# Editing a nanobody against an AraC-type protein from Paenibacillus

The target, an AraC-type arabinose-binding/dimerisation domain-containing protein from Paenibacillus (possibly just one domain of it): MNFHQLIPLVPLIDHIQTGSSSVAIESSPAKYQLIIVRQGHLTLNWDGHEPIICSQAYACHPDQGDYTLQVPRTKTVDYVIITYTMLPLEHIWTLQGHLTTLSEIKIHYMLD

The starting nanobody: DVQLVESGGGLVQAGGSLGLSCAASGTIDNLRGMGWYRQAPGKQREMVATSYSDGRLKYADSAKGRFTISRDNAKNTVYLQMNSLKPEDTAVYYCNYAKRVTPGIAEIYWGQGTQVTVSS

Computed backbone of the complex, before any changes:
Amino acid sequence: MNFHQLIPLVPLIDHIQTGSSSVAIESSPAKYQLIIVRQGHLTLNWDGHEPIICSQAYACHPDQGDYTLQVPRTKTVDYVIITYTMLPLEHIWTLQGHLTTLSEIKIHYMLD
Amino acid sequence: DVQLVESGGGLVQAGGSLGLSCAASGTIDNLRGMGWYRQAPGKQREMVATSYSDGRLKYADSAKGRFTISRDNAKNTVYLQMNSLKPEDTAVYYCNYAKRVTPGIAEIYWGQGTQVTVSS
Repeated sequence: MNFHQLIPLVPLIDHIQTGSSSVAIESSPAKYQLIIVRQGHLTLNWDGHEPIICSQAYACHPDQGDYTLQVPRTKTVDYVIITYTMLPLEHIWTLQGHLTTLSEIKIHYMLD
Repeated sequence: DVQLVESGGGLVQAGGSLGLSCAASGTIDNLRGMGWYRQAPGKQREMVATSYSDGRLKYADSAKGRFTISRDNAKNTVYLQMNSLKPEDTAVYYCNYAKRVTPGIAEIYWGQGTQVTVSS
């Protein structure tokens, strides 16, 4: 067994943003977001695409581009945005889309 | 807080033109951009045009070539000139102000909206 087979994938958390209001999120190379909805639901809106309704968790890939996180005006929403980089940078990190369980997150981290 | 007041909406014939304006007041700091969204009945609110603080402009595909966004920084006012209007442009148009709160994330402030109706 060589050293390269033992190097794990390591998420480096850039920042964690909690909130309940609409936000605009700018895409940046190698920056990923995990959107976790703790209460209510919200939409993720990329220009030219149908809105994605999220009530649990969604993994955003920087290749998707800039987006907005829009909350309903009349509903209580509580969310967390985790912005992270995956090391080593040479690895292609592909986690994107709805996440329904913690096990899906663990599987993706382990496979990459 | 940022308060936004839109004006310039109304009824116009297809092929016509309409200019919208939106003035921001209150705590005007950390600007990432000002812009226009619209919402037609039964649809989600969508971006129409954005004027970023660094001078970049962004347009939805449906607006390119017909709509022009501009901003007067001294007045904290954003404008949308809409030409060659079509019935499908009928919507409530919302001004927004995006205020940077964290690198890469900006909080969005919305205006009350102004109705634009394009008759065929």

Residues are numbered sequentially along each chain, with no antibody numbering scheme. All structures and binding changes here come from computation, and none has been checked by experiment.

The site is made of target strands and neighbouring loops. The nanobody's CDR3 runs alongside the target, with backbone hydrogen bonds from Gly104, Ala106 and Ile108 to target Glu26, Ala24 and Ser22, respectively. CDR3 side chains also reach target His15, Gln17, Ser21, Val23, Ile25, Thr68 and Ile81. Arg32 in CDR1 forms a salt bridge with target Glu26, while framework Gln44 rests against target Pro51.

Every edit is to the nanobody. Each candidate is made from, and compared with, the incumbent, meaning the best design so far. Its edits are carried forward only if it takes the incumbent's place.

## CDR1, CDR2 and the CDR3 strand

What does Tyr52Glu do in CDR2?

Prediction: It is expected to reduce affinity. Neither tyrosine nor glutamate makes a lasting contact with the target, so the contacts leave this unexplained. The new negative charge may be unwelcome near target Asp66, or the ring may help support the nanobody's own loops.

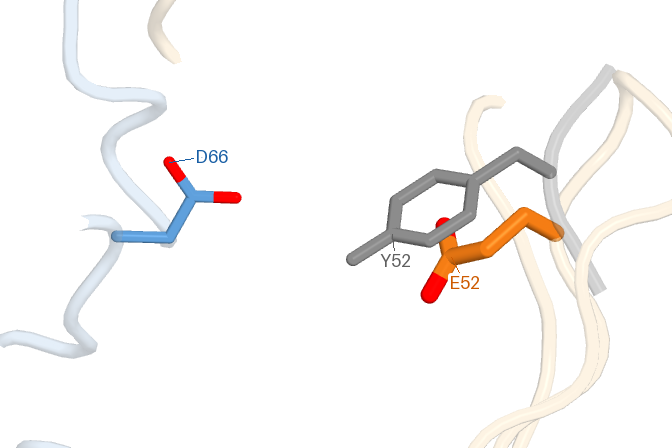
Tyr52Glu near target Asp66, with the old side chain in gray, the new one in orange and target residues in blue. Throughout, dashed lines are the polar contacts of just the one model drawn; the description keeps to bonds found in a majority of the models.

How does a candidate fare with Arg32Tyr in CDR1 and Gly104Phe in CDR3?

Prediction: It comes out far behind, and the model cannot place it reliably on the target. In the incumbent, both positions engage target Glu26, Arg32 through its charge and Gly104 through its backbone. A bulky ring in place of glycine could disturb that backbone pairing, but this candidate alone cannot separate the two edits.

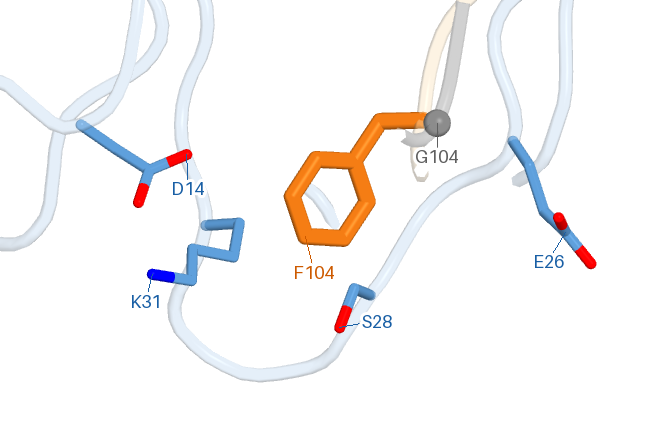
Gly104Phe with target Asp14, Glu26, Ser28 and Lys31.

What if Arg32Tyr is paired with Ile108Asp in CDR3?

Prediction: The pair is predicted to be severely damaging, and no dependable binding arrangement emerges. Besides its backbone bond, Ile108 lies against target Ser22, Val23, Ala24 and Thr68. Aspartate would put a charge on this uncharged patch, probably at a cost in shed water, while tyrosine gives up the salt bridge at position 32.

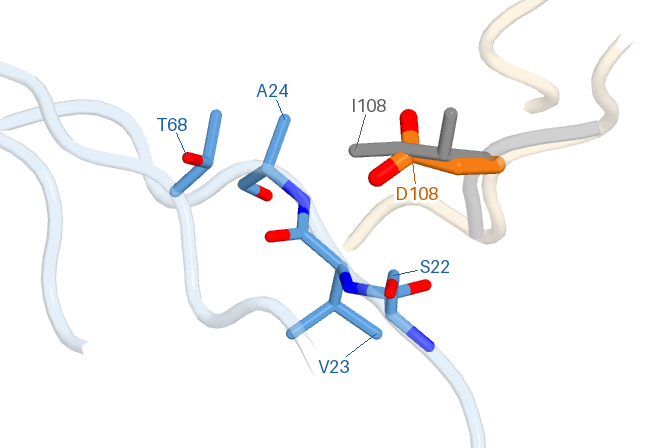
Ile108Asp, laid onto the earlier design's pose, with target Ser22, Val23, Ala24 and Thr68.

## The base of CDR3 and the CDR2 flank

What follows from Ala98Glu, near the start of CDR3?

Prediction: This edit is predicted to improve binding, and the candidate becomes the incumbent. Alanine makes no persistent target contact, whereas the longer glutamate just grazes target Ala24. Meanwhile, nanobody Glu107 loses its hydrogen bond to target Ser21. These changes hardly account for the gain, which may instead come from Glu98 steadying the loop.

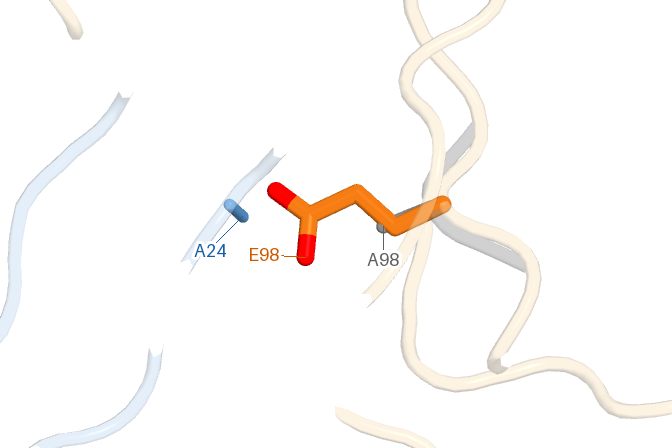
Ala98Glu beside target Ala24.

How does Lys58Ile in CDR2 compare?

Prediction: It comes out behind. In the incumbent, Lys58 forms a salt bridge with Asp47 in a target loop. Isoleucine is shorter and uncharged, and it finds no stable partner on the target. Losing the charge pair is the likely cost.

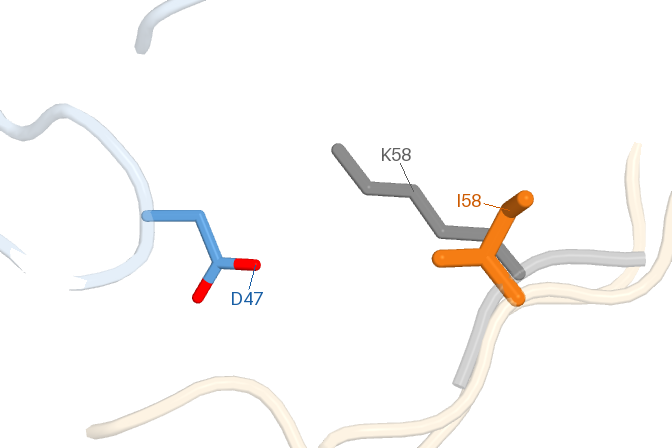
Lys58Ile with target Asp47.

## The CDR3 isoleucines and CDR1

What is the effect of Ile108Thr in CDR3?

Prediction: Affinity is expected to fall sharply, and the complex can no longer be modelled with confidence. Threonine keeps the branched shape of isoleucine but is smaller and carries a hydroxyl. Since this edit stands alone, it suggests that the patch around target Val23, Ala24 and Thr68 needs ample nonpolar cover, and that branching is not enough.

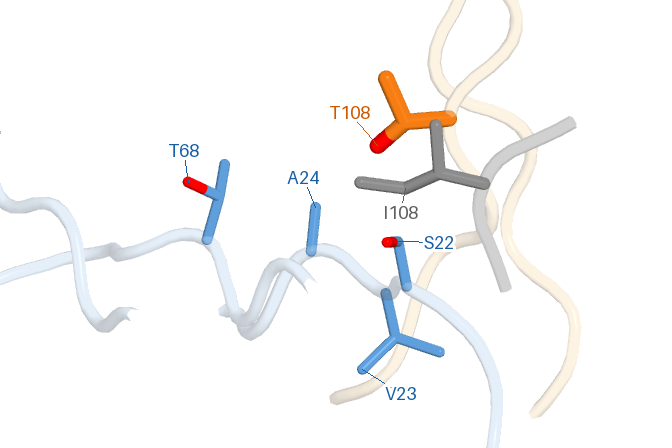
Ile108Thr with target Ser22, Val23, Ala24 and Thr68.

What does Ile105His bring to the middle of CDR3?

Prediction: It is predicted to impair binding greatly, leaving the nanobody's placement uncertain. Ile105 nestles among target Val23, Ile25 and Ile81, a cluster of hydrocarbon side chains. Histidine's ring nitrogens need hydrogen-bond partners, which that cluster is unlikely to supply.

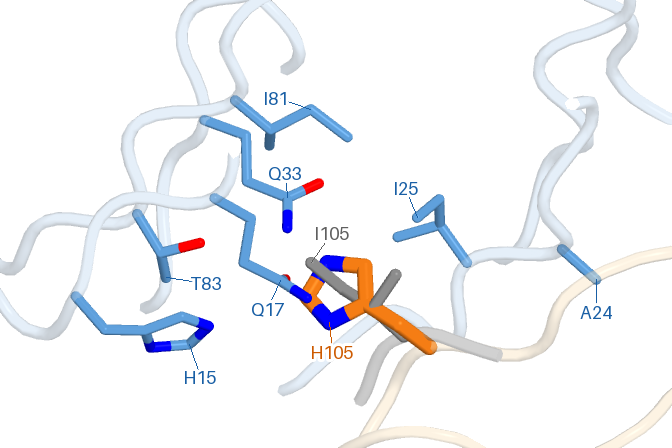
Ile105His with nearby target residues, including His15, Gln17, Ile25 and Ile81.

What happens when Arg32Glu reverses a charge in CDR1?

Prediction: The edit is predicted to be tolerated, with about the same outcome as the incumbent, which stays. The salt bridge to target Glu26 gives way to neighbouring negative charges. Elsewhere, nanobody Tyr37 meets target Thr68, and nanobody Asp61 gains a backbone hydrogen bond with target Asp47, although those two also share a charge. The new contacts may compensate, but the salt bridge appears dispensable either way.

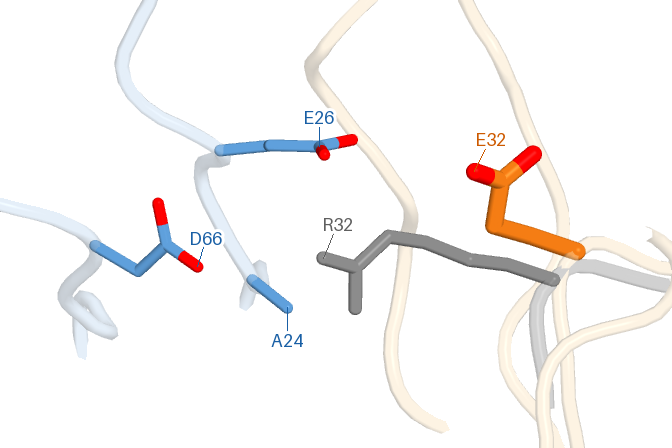
Arg32Glu with target Ala24, Glu26 and Asp66.

Where does Arg32Tyr together with Glu98Ala leave the design?

Prediction: Far behind the incumbent. Tyr32 leans on target Ala24 and Glu26 without a salt bridge, and Ala98 loses the light touch on target Ala24. The hydrogen bond from nanobody Glu107 to target Ser21 returns, evidently without making up the difference.

This candidate is simply the starting design plus Arg32Tyr, and it still has a defined place on the target. That points to Gly104Phe and Ile108Asp as the edits that tip the earlier Tyr32 candidates into uncertain placement.

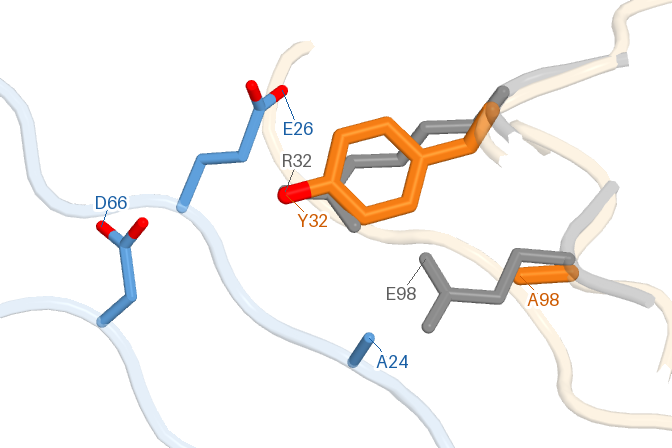
Arg32Tyr and Glu98Ala with target Ala24, Glu26 and Asp66.

How do Ile105Asn and Ile108Lys fare together in CDR3?

Prediction: They are expected to reduce affinity drastically, and the model settles on no trustworthy complex. A polar amide replaces the side chain facing target Val23, Ile25 and Ile81, and a charged amine replaces the one facing target Ala24 and Thr68. Either could be responsible, as both positions have already proved sensitive to single polar edits.

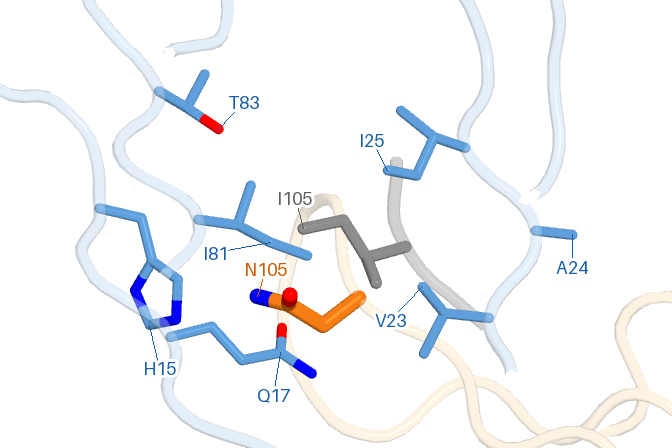
Ile105Asn, laid onto the earlier design's pose, with target residues including Val23, Ile25 and Ile81.

What about Ile105Glu on its own?

Prediction: This is predicted to be highly damaging, with no reliable fit to the target. Target Val23, Ile25 and Ile81 offer nothing to balance a carboxylate. Read alongside histidine and asparagine, the result suggests that this spot disfavors polar groups generally, whether charged or not.

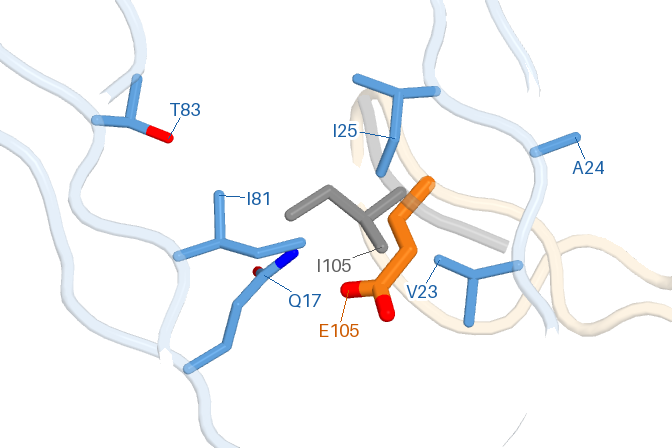
Ile105Glu with target Gln17, Val23, Ala24, Ile25, Ile81 and Thr83.

What comes of Arg32Pro in CDR1 with Arg56Leu in CDR2?

Prediction: The combination is predicted to impair binding. Arg32's salt bridge and Arg56's faint contact, both with target Glu26, disappear, and neither replacement engages the target. Nanobody Thr102 also slips off target His15. New contacts from nanobody Gln44 to target Thr43 and from nanobody Asp61 to target Asp47 do not appear to compensate. Proline may distort CDR1, but the blame cannot be assigned to one edit.

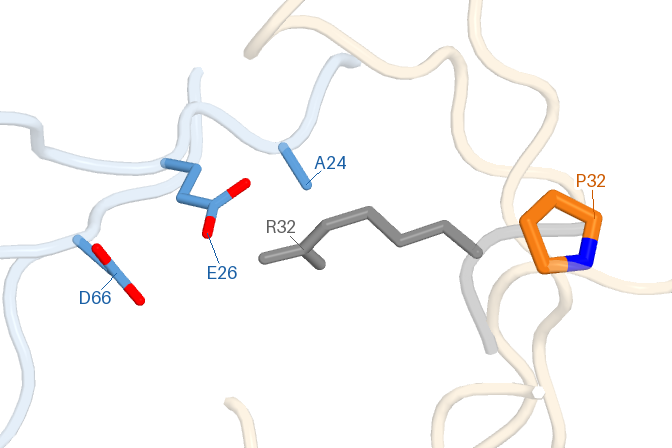
Arg32Pro with target Ala24, Glu26 and Asp66.

What does Arg32Tyr do as the only edit?

Prediction: It comes out behind. Tyrosine trades arginine's salt bridge and close fit against target Glu26 for a hydrogen bond to the same residue. Because glutamate is tolerated here, lost positive charge is an incomplete explanation, and the rigid ring may fit less well than a flexible chain. The setback is smaller than when Glu98Ala accompanies it, which again supports Glu98.

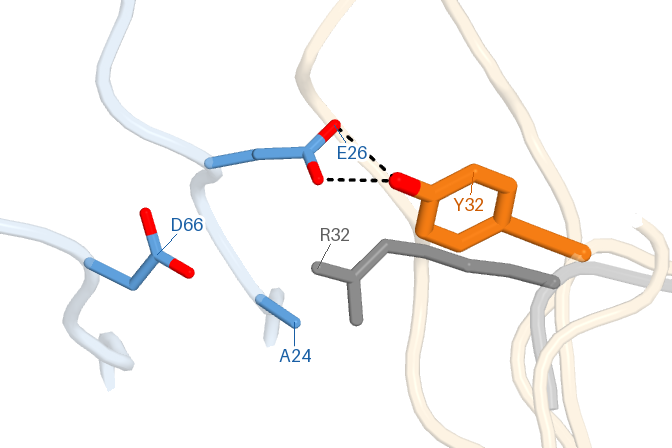
Arg32Tyr with target Ala24, Glu26 and Asp66.

How does Arg32Lys in CDR1 combine with Ile105Phe in CDR3?

Prediction: The pair is expected to reduce affinity. Lys32 preserves the salt bridge to target Glu26. Phe105 stays against target Ile25 and Ile81 and reaches Gln17 but loses Val23, while nanobody Thr102 parts from target His15. Unlike the polar replacements, phenylalanine allows a defined complex. Its shape may suit the cluster less well than isoleucine's, though lysine could share the cost.

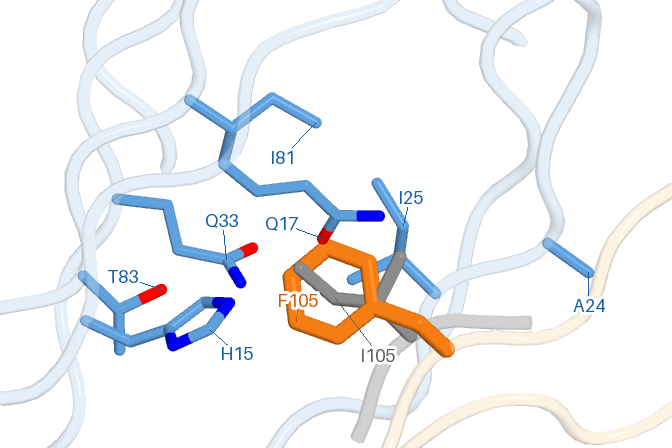
Ile105Phe with nearby target residues, including His15, Gln17, Ile25 and Ile81.

## The turn of CDR3

What results from Val101Ile and Thr102Val?

Prediction: Together they are predicted to be advantageous, and this candidate takes over as incumbent, keeping Glu98. Position 101 only brushes target Gln17, before and after. Val102 gives up threonine's hydrogen bond to Gln17 but sits against both that residue and target His15.

Nearby, nanobody Pro103 gains a backbone hydrogen bond with target His15, Ile105 also meets His15, and Glu107 recovers its bond to target Ser21. Replacing a hydroxyl with a methyl may let the turn settle more snugly, although neither edit is tested alone.

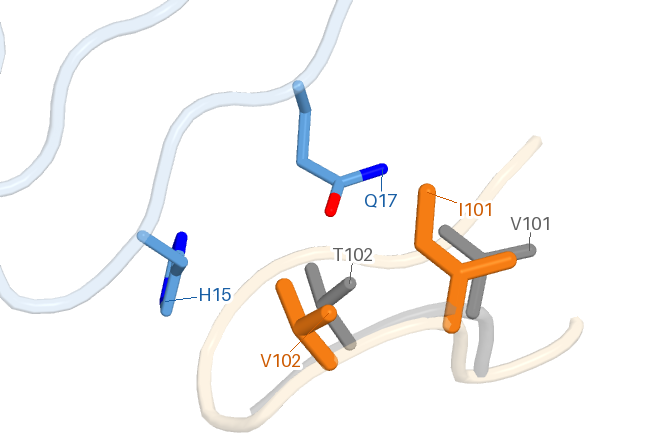
Thr102Val and Val101Ile with target His15 and Gln17.

What happens with serine at two CDR3 positions, Glu98Ser and Pro103Ser?

Prediction: Binding is predicted to suffer heavily. Ser98 no longer reaches target Ala24, while Ser103 retains the backbone bond with target His15. Close contact with target Gln17 shifts from nanobody Val102 to Ile101. Such modest changes do not explain so large a drop. Removing both Glu98 and the rigid proline may loosen the loop.

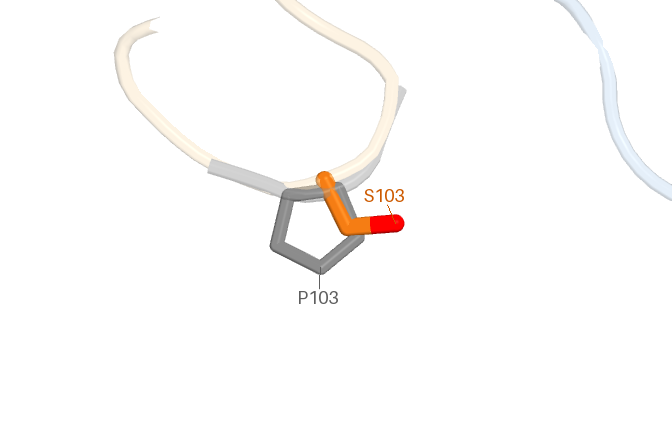
Pro103Ser, with no target residue close enough to be drawn.

How do Pro103Lys and Gly104Arg change the picture?

Prediction: This candidate comes out behind. Arg104 keeps the backbone bond to target Glu26, lies against Glu26 and Ser28, and hydrogen-bonds to Ser28. However, Lys103 loses proline's bond with target His15, nanobody Ile105 also leaves His15, and Val102 leaves target Gln17. A large side chain can evidently be modelled at 104, but the gains on one side of the turn seem outweighed by losses on the other.

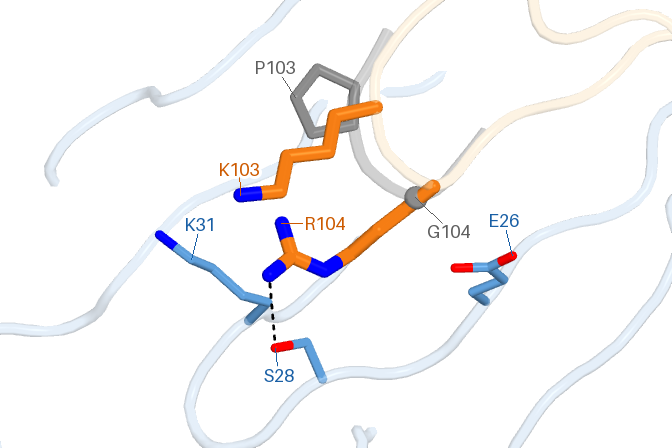
Gly104Arg and Pro103Lys with target Glu26, Ser28 and Lys31.

What is the outcome of Glu98Pro with Gly104Ala?

Prediction: The pair is predicted to be very damaging, and the nanobody's position on the target becomes unclear. Proline removes the glutamate that grazes target Ala24 and constrains the base of CDR3. Alanine restricts the backbone that bonds to target Glu26. Since arginine preserves that bond, simple crowding at 104 is a doubtful explanation, and the two effects remain unseparated.

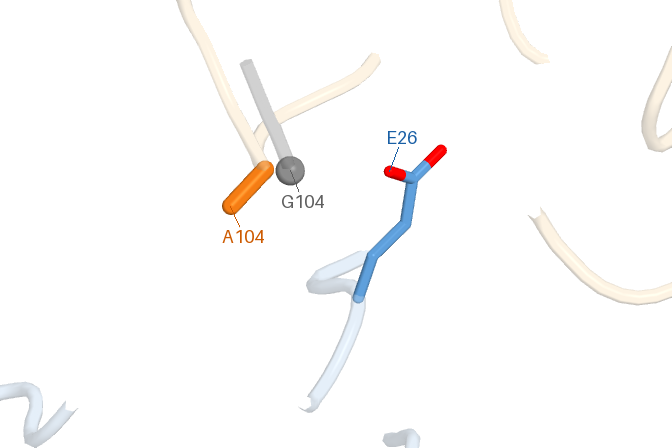
Gly104Ala beside target Glu26.

## The whole interface

The best design carries Ala98Glu, Val101Ile and Thr102Val. It comes out far ahead of the starting nanobody in the prediction, and its interface is modelled with confidence.

Its sequence: DVQLVESGGGLVQAGGSLGLSCAASGTIDNLRGMGWYRQAPGKQREMVATSYSDGRLKYADSAKGRFTISRDNAKNTVYLQMNSLKPEDTAVYYCNYEKRIVPGIAEIYWGQGTQVTVSS

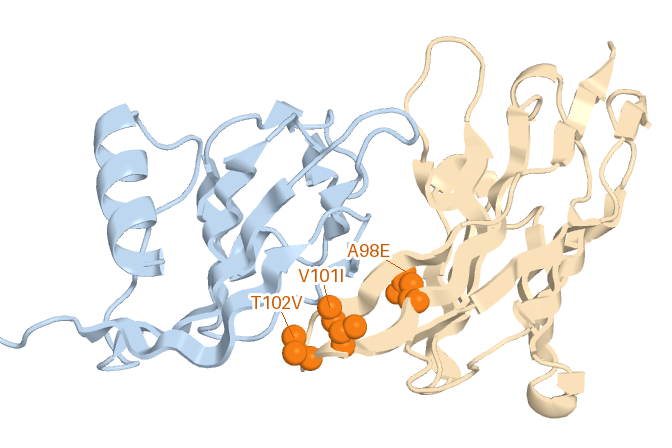
The whole final complex, with the target in pale blue, the nanobody in pale orange and side chains that differ from the start as orange spheres.

The predictions favor a CDR3 whose backbone pairs with target Ser22, Ala24 and Glu26, held by two nonpolar side chains. Ile105 covers target Val23, Ile25 and Ile81, and Ile108 covers the patch around target Ala24 and Thr68. Isoleucine is the best residue tried at both positions.

At the turn, they favor the nonpolar pair Ile101 and Val102 near target His15 and Gln17, followed by Pro103 and Gly104. Those last two are edited only in combinations, so their individual importance is less certain. Glutamate is preferred at 98, for reasons the contacts do not reveal. In CDR2, the predictions support Lys58 opposite target Asp47, and tyrosine over glutamate at 52. Position 32 does about equally well with arginine or glutamate, and less well with tyrosine.

Above all, the predictions argue against polar or charged side chains at 105 and 108. They also caution against gaining an outlying hydrogen bond at the expense of the turn's fit against target His15 and Gln17.